# Editing an antibody against an acyl carrier protein

A serine of the kind that carries the phosphopantetheine arm in acyl carrier proteins sits at the centre of this binding site. The target is the acyl carrier protein from Psychroflexus, and the binder is an antibody Fv. Nothing here is tested at the bench: structures and binding effects all come from computation.

Target: MKDKLIEEFKDILELEDETIEAESNFRDYDDWDSIAALSVMAYLDSEFNFSIKAEDFKQINTINQLVALMNKNA

Starting design: VH: QVQLQESGGDLVKPGGSLRLSCAASGFTYDDSKENWVRQAPGKGLEWLSSIDTLIDRINYADSVKGRFTISRDNAKNSLYLQMNSLRAEDTAVYYCARRDLSIYDPEPKEYWGQGTLVTVSS VL: QSALTQPPSASGSPGQSVTISCTGTSSEMGSDVYLSWYQQHPGKAPKLMIYEVSKRPSGVPDRFSGSKSGNTASLTVSGLQAEDEADYFCSSRDSKSLQVFGGGTKLTVL

Antibody residues are marked HC (heavy chain) or LC (light chain) and numbered sequentially along each chain, not by an antibody scheme. Unmarked residues are the target's. Each step is compared with the template, the best design so far.

## Step 1: HC T53M

Q: HC Thr53, in CDR-H2, makes a backbone hydrogen bond to Lys58. What does methionine do here?

A: The variant is predicted to bind far worse and cannot be placed reliably. The loop may accommodate a longer side chain poorly.

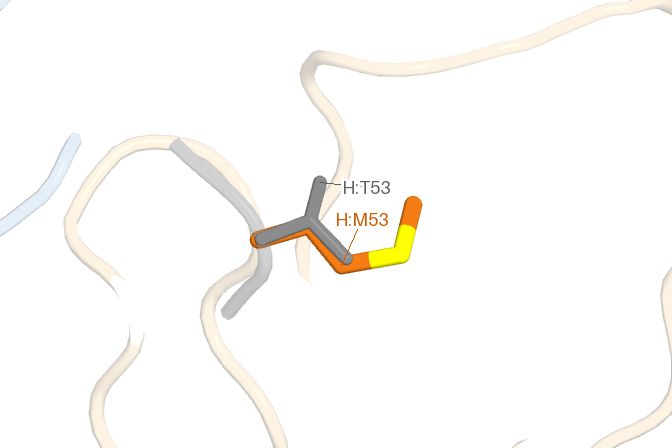
HC T53M, with the old side chain gray and the new one orange; target residues, blue in these close-ups, are too distant to appear. The close-ups each come from a single predicted structure, whose polar contacts are dashed; the text goes by what most predictions agree on, which may be fewer bonds.

## Step 2: HC L54P/LC R93Y

Q: HC Leu54 (CDR-H2) rests against Ser34, Ala37 and Leu38, while LC Arg93 (CDR-L3) forms salt bridges with Asp31 and Asp33. How do proline and tyrosine fare?

A: Together they are predicted to bind far worse, with no dependable pose. This step cannot apportion the blame.

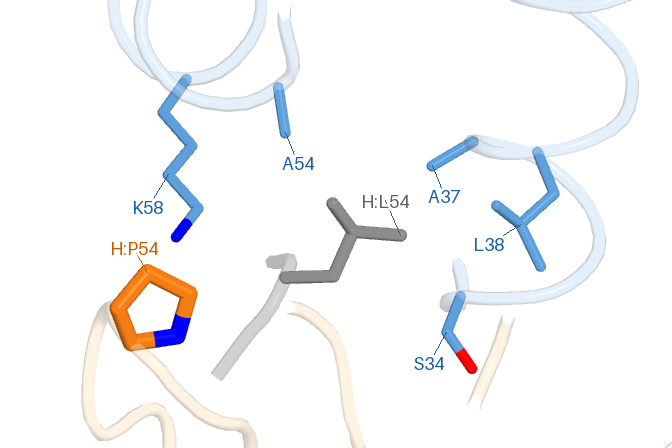
HC L54P, laid onto the template's pose, with Ser34, Ala37 and Leu38.

## Step 3: HC S102G

Q: HC Ser102, in CDR-H3, only grazes Leu38. What if it becomes glycine?

A: Predicted binding hardly changes, and the template stays. Glycine also grazes Leu38, while HC Leu54 gains Met41 and HC Leu101 loses Leu38. The serine side chain seems to contribute little.

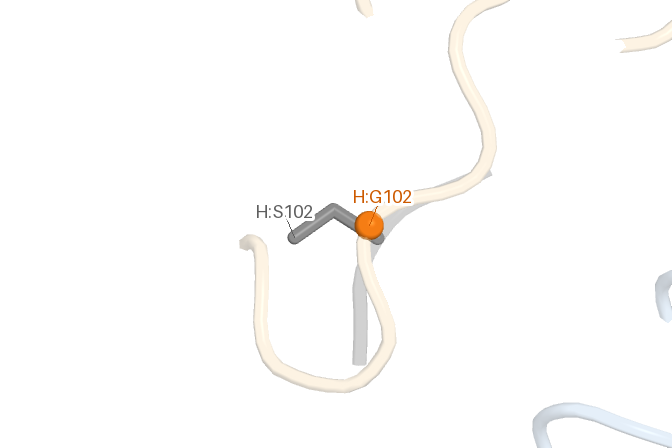
HC S102G, with no target residue near enough to draw.

## Step 4: HC L101I

Q: HC Leu101, in CDR-H3, lies against Ser34 and Leu38. What happens with its isomer?

A: Isoleucine is predicted to bind worse, and its pose is uncertain. Branching closer to the backbone may spoil the fit against the target helix.

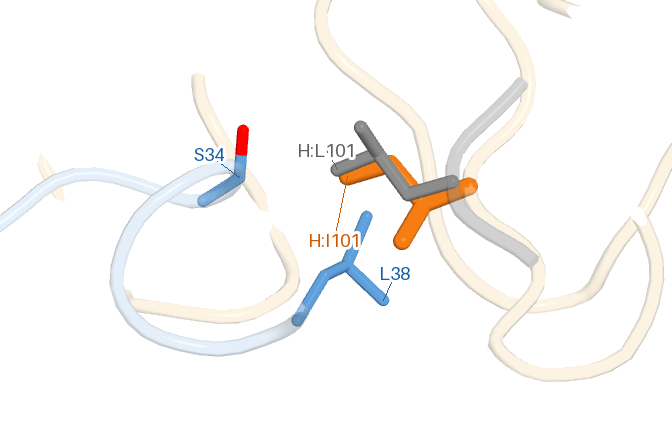
HC L101I beside Ser34 and Leu38.

## Step 5: HC L54V

Q: HC Leu54 covers Ser34, Ala37 and Leu38. What is the effect of valine?

A: The design is predicted to bind far worse, and no convincing pose emerges. Valine is nonpolar too, but probably lacks the reach to cover this patch.

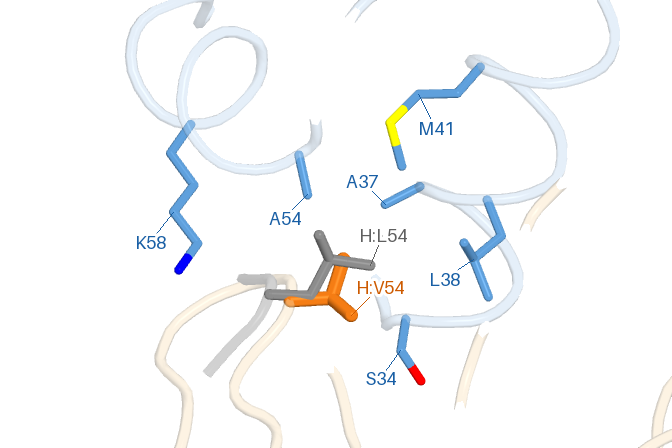
HC L54V with nearby Ser34, Ala37, Leu38 and Met41.

## Step 6: LC R93Y

Q: LC Arg93 pairs with Asp31 and Asp33. What does tyrosine do on its own?

A: It is predicted to bind about as well, so the template stands. Tyrosine makes no lasting contact, suggesting that these salt bridges are dispensable and that proline drove the loss in step 2.

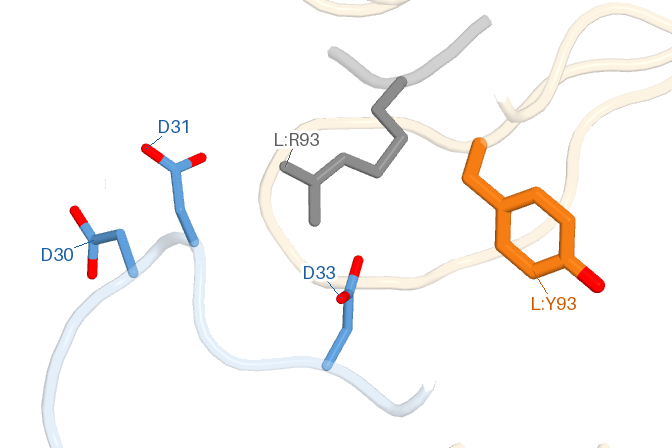
LC R93Y near Asp30, Asp31 and Asp33.

## Step 7: HC D52N

Q: HC Asp52, in CDR-H2, hydrogen-bonds to Ser34. How does asparagine compare?

A: It is predicted to bind far worse and yields no trustworthy pose. The two are similar in size, so the charged carboxylate is probably the better partner for the serine.

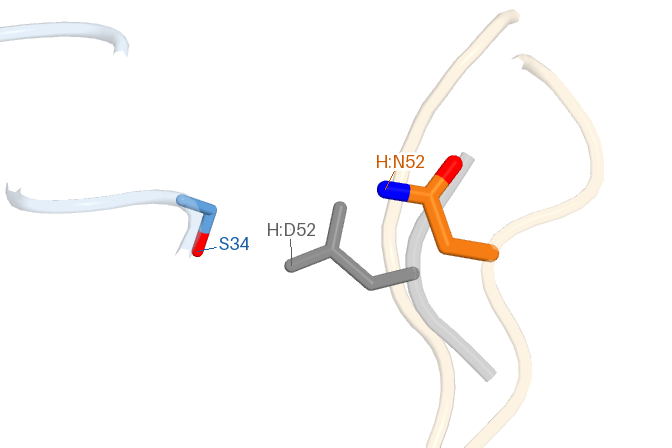
HC D52N, laid onto the template's pose, beside Ser34.

## Step 8: HC L54D

Q: What follows when aspartate replaces HC Leu54 against Ser34, Ala37 and Leu38?

A: This variant is predicted to bind far worse, with its placement unresolved. Burying a charge on a nonpolar patch is costly, and like proline and valine, aspartate probably cannot reproduce leucine's fit.

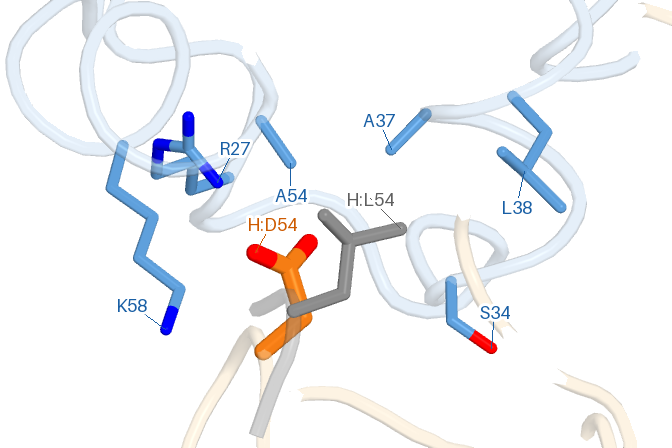
HC L54D with surrounding residues including Ser34, Ala37 and Leu38.

## Step 9: HC D31E

Q: HC Asp31, in CDR-H1, forms a salt bridge with Lys58. What does one more methylene do?

A: Glutamate is predicted to bind better and enters the template. It keeps the salt bridge and also meets Ala54, so the extra reach is the likely benefit.

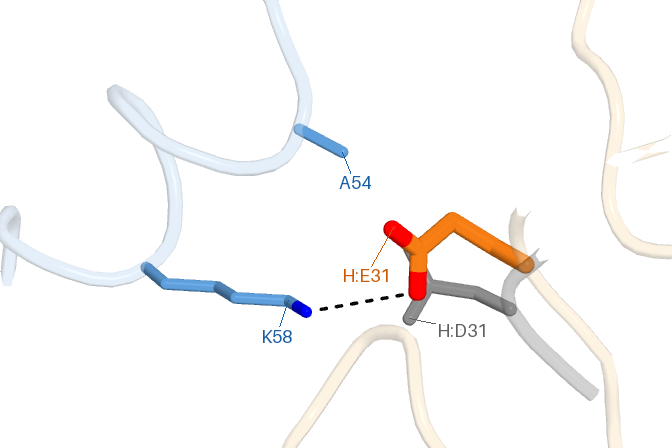
HC D31E beside Ala54 and Lys58.

## Step 10: LC S97K

Q: LC Ser97, in CDR-L3, hydrogen-bonds to the backbone of Asp30. What about lysine?

A: The result is predicted to bind better, and lysine is carried forward. It forms a salt bridge with Asp31, although HC Arg57 loses its bond to the Arg27 backbone. A long, positive side chain plausibly suits this acidic loop.

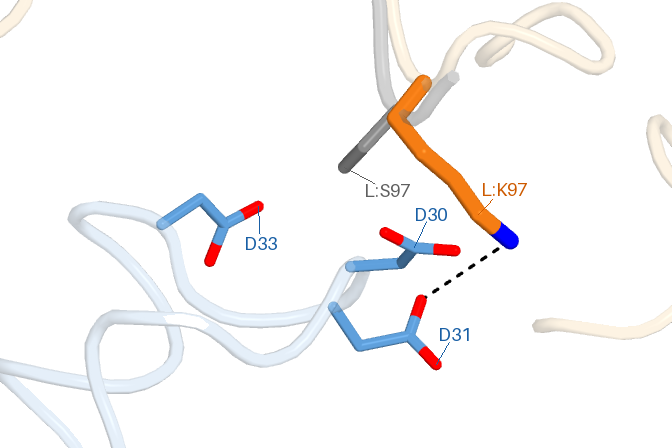
LC S97K near Asp30, Asp31 and Asp33.

## Step 11: HC I55L/LC Y34N

Q: HC Ile55 (CDR-H2) contacts Trp32, Asp33 and Ser34. LC Tyr34 (CDR-L1) lies against Asp33 and hydrogen-bonds to it. How do leucine and asparagine perform?

A: The pair is predicted to bind far worse. Leucine keeps the same partners, but asparagine only brushes Asp33 and Ile35. HC Leu54 also loses Ser34, and LC Arg93 its bridge to Asp31. Removing the tyrosine is the likelier cause, though neither replacement is tested alone.

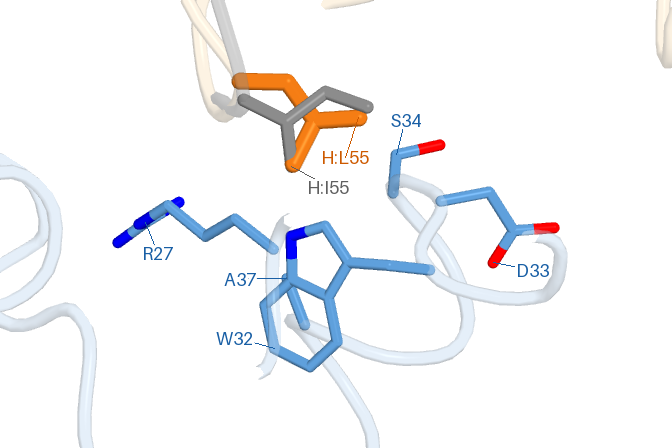
HC I55L near Trp32, Asp33 and Ser34.

## Step 12: HC R99Q

Q: HC Arg99, in CDR-H3, skims Ile35. What changes with glutamine?

A: Binding is predicted to be much the same, and the template is unchanged. Glutamine has no stable contact, so the arginine's light touch probably matters little.

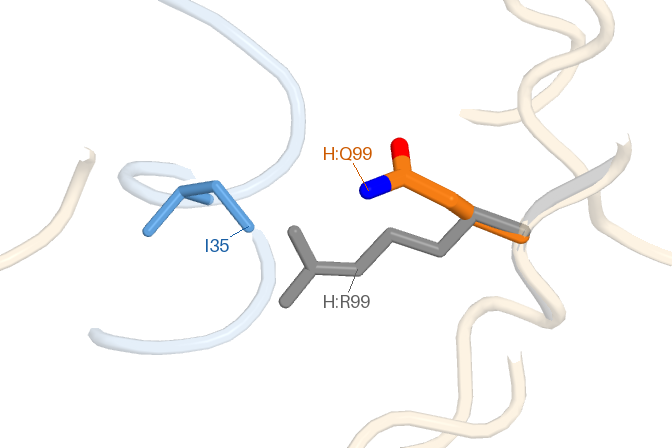
HC R99Q near Ile35.

## Step 13: HC T53E

Q: HC Thr53 has a backbone hydrogen bond to Lys58. What does glutamate bring?

A: It is predicted to bind far worse. Yet the bond survives, HC Asp52 now presses against Ser34, and LC Ser31 bonds to Glu14, so contacts do not explain the loss. As with methionine, a longer side chain may strain the loop.

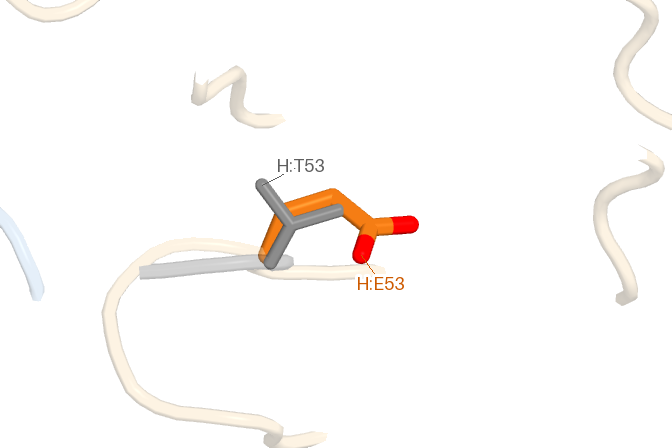
HC T53E, with no target residue within drawing range.

## Step 14: HC E31Q/R99G

Q: HC Glu31 touches Ala54 and pairs with Lys58, while HC Arg99 skims Ile35. What do glutamine and glycine do?

A: The variant is predicted to bind about equally well and is not adopted. Glutamine retains Ala54 and hydrogen-bonds to Lys58, and glycine makes no persistent contact. Unless the two effects cancel, length matters more than charge at HC position 31.

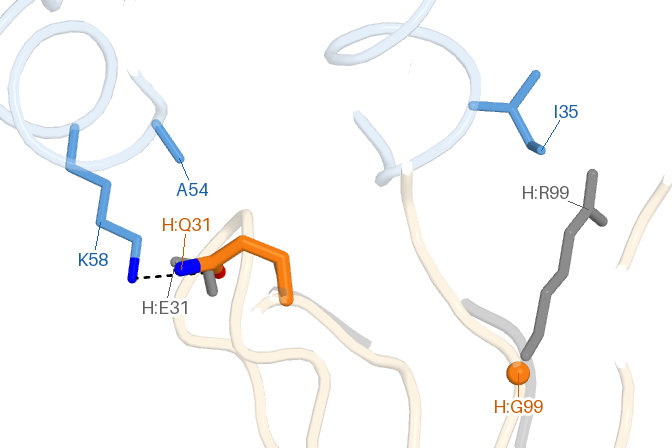
HC E31Q/R99G with Ile35, Ala54 and Lys58.

## Step 15: HC Y29A/LC G30K

Q: Neither HC Tyr29 (CDR-H1) nor LC Gly30 (CDR-L1) touches the target consistently. What happens with alanine and lysine?

A: This combination is predicted to bind better and becomes the template. Alanine stays out of contact, while lysine just reaches Glu14 and Glu16. HC Ile103 gains Asp45, and LC Ser31 bonds to Glu14. Attraction to the glutamates may help, but neither replacement can be credited separately.

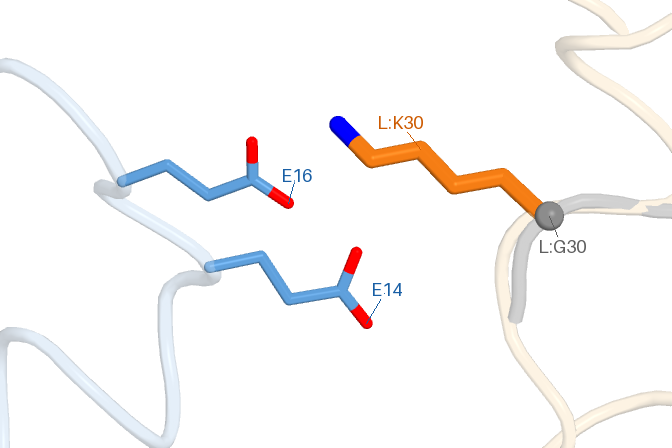
LC G30K near Glu14 and Glu16.

## The resulting design

The best design carries HC Y29A/D31E and LC G30K/S97K. It has a confidently modelled interface and is predicted to bind far better than the start.

Final design: VH: QVQLQESGGDLVKPGGSLRLSCAASGFTADESKENWVRQAPGKGLEWLSSIDTLIDRINYADSVKGRFTISRDNAKNSLYLQMNSLRAEDTAVYYCARRDLSIYDPEPKEYWGQGTLVTVSS VL: QSALTQPPSASGSPGQSVTISCTGTSSEMKSDVYLSWYQQHPGKAPKLMIYEVSKRPSGVPDRFSGSKSGNTASLTVSGLQAEDEADYFCSSRDSKKLQVFGGGTKLTVL

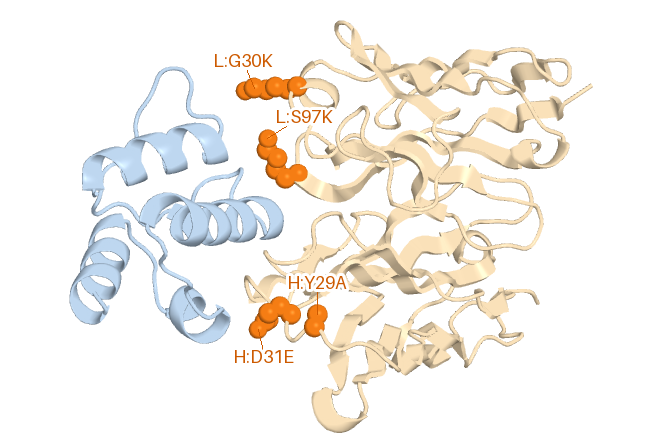
The final complex, with the target pale blue, the binder pale orange and the changed side chains as orange spheres.

## What this target wants

The predictions favor a closely fitted core around Ser34: aspartate at HC 52 to bond to it, threonine at HC 53, and leucines at HC 54 and 101 against the helix bearing Leu38. HC Ile103 extends that cover to Met41 and Ala42, though it is never varied. HC Ile55 and LC Tyr34, which flank Asp33, are best kept as a pair.

At the rim, they favor a long polar side chain at HC 31 to reach Ala54 and Lys58, and lysine at LC 97 facing Asp31. Lysine at LC 30 may also help, with support only alongside HC Y29A. HC 99, HC 102 and LC 93 tolerate the replacements tried.

The changes to avoid, on these predictions, are removing the charge at HC 52, lengthening HC 53, and replacing either core leucine, even with a close relative.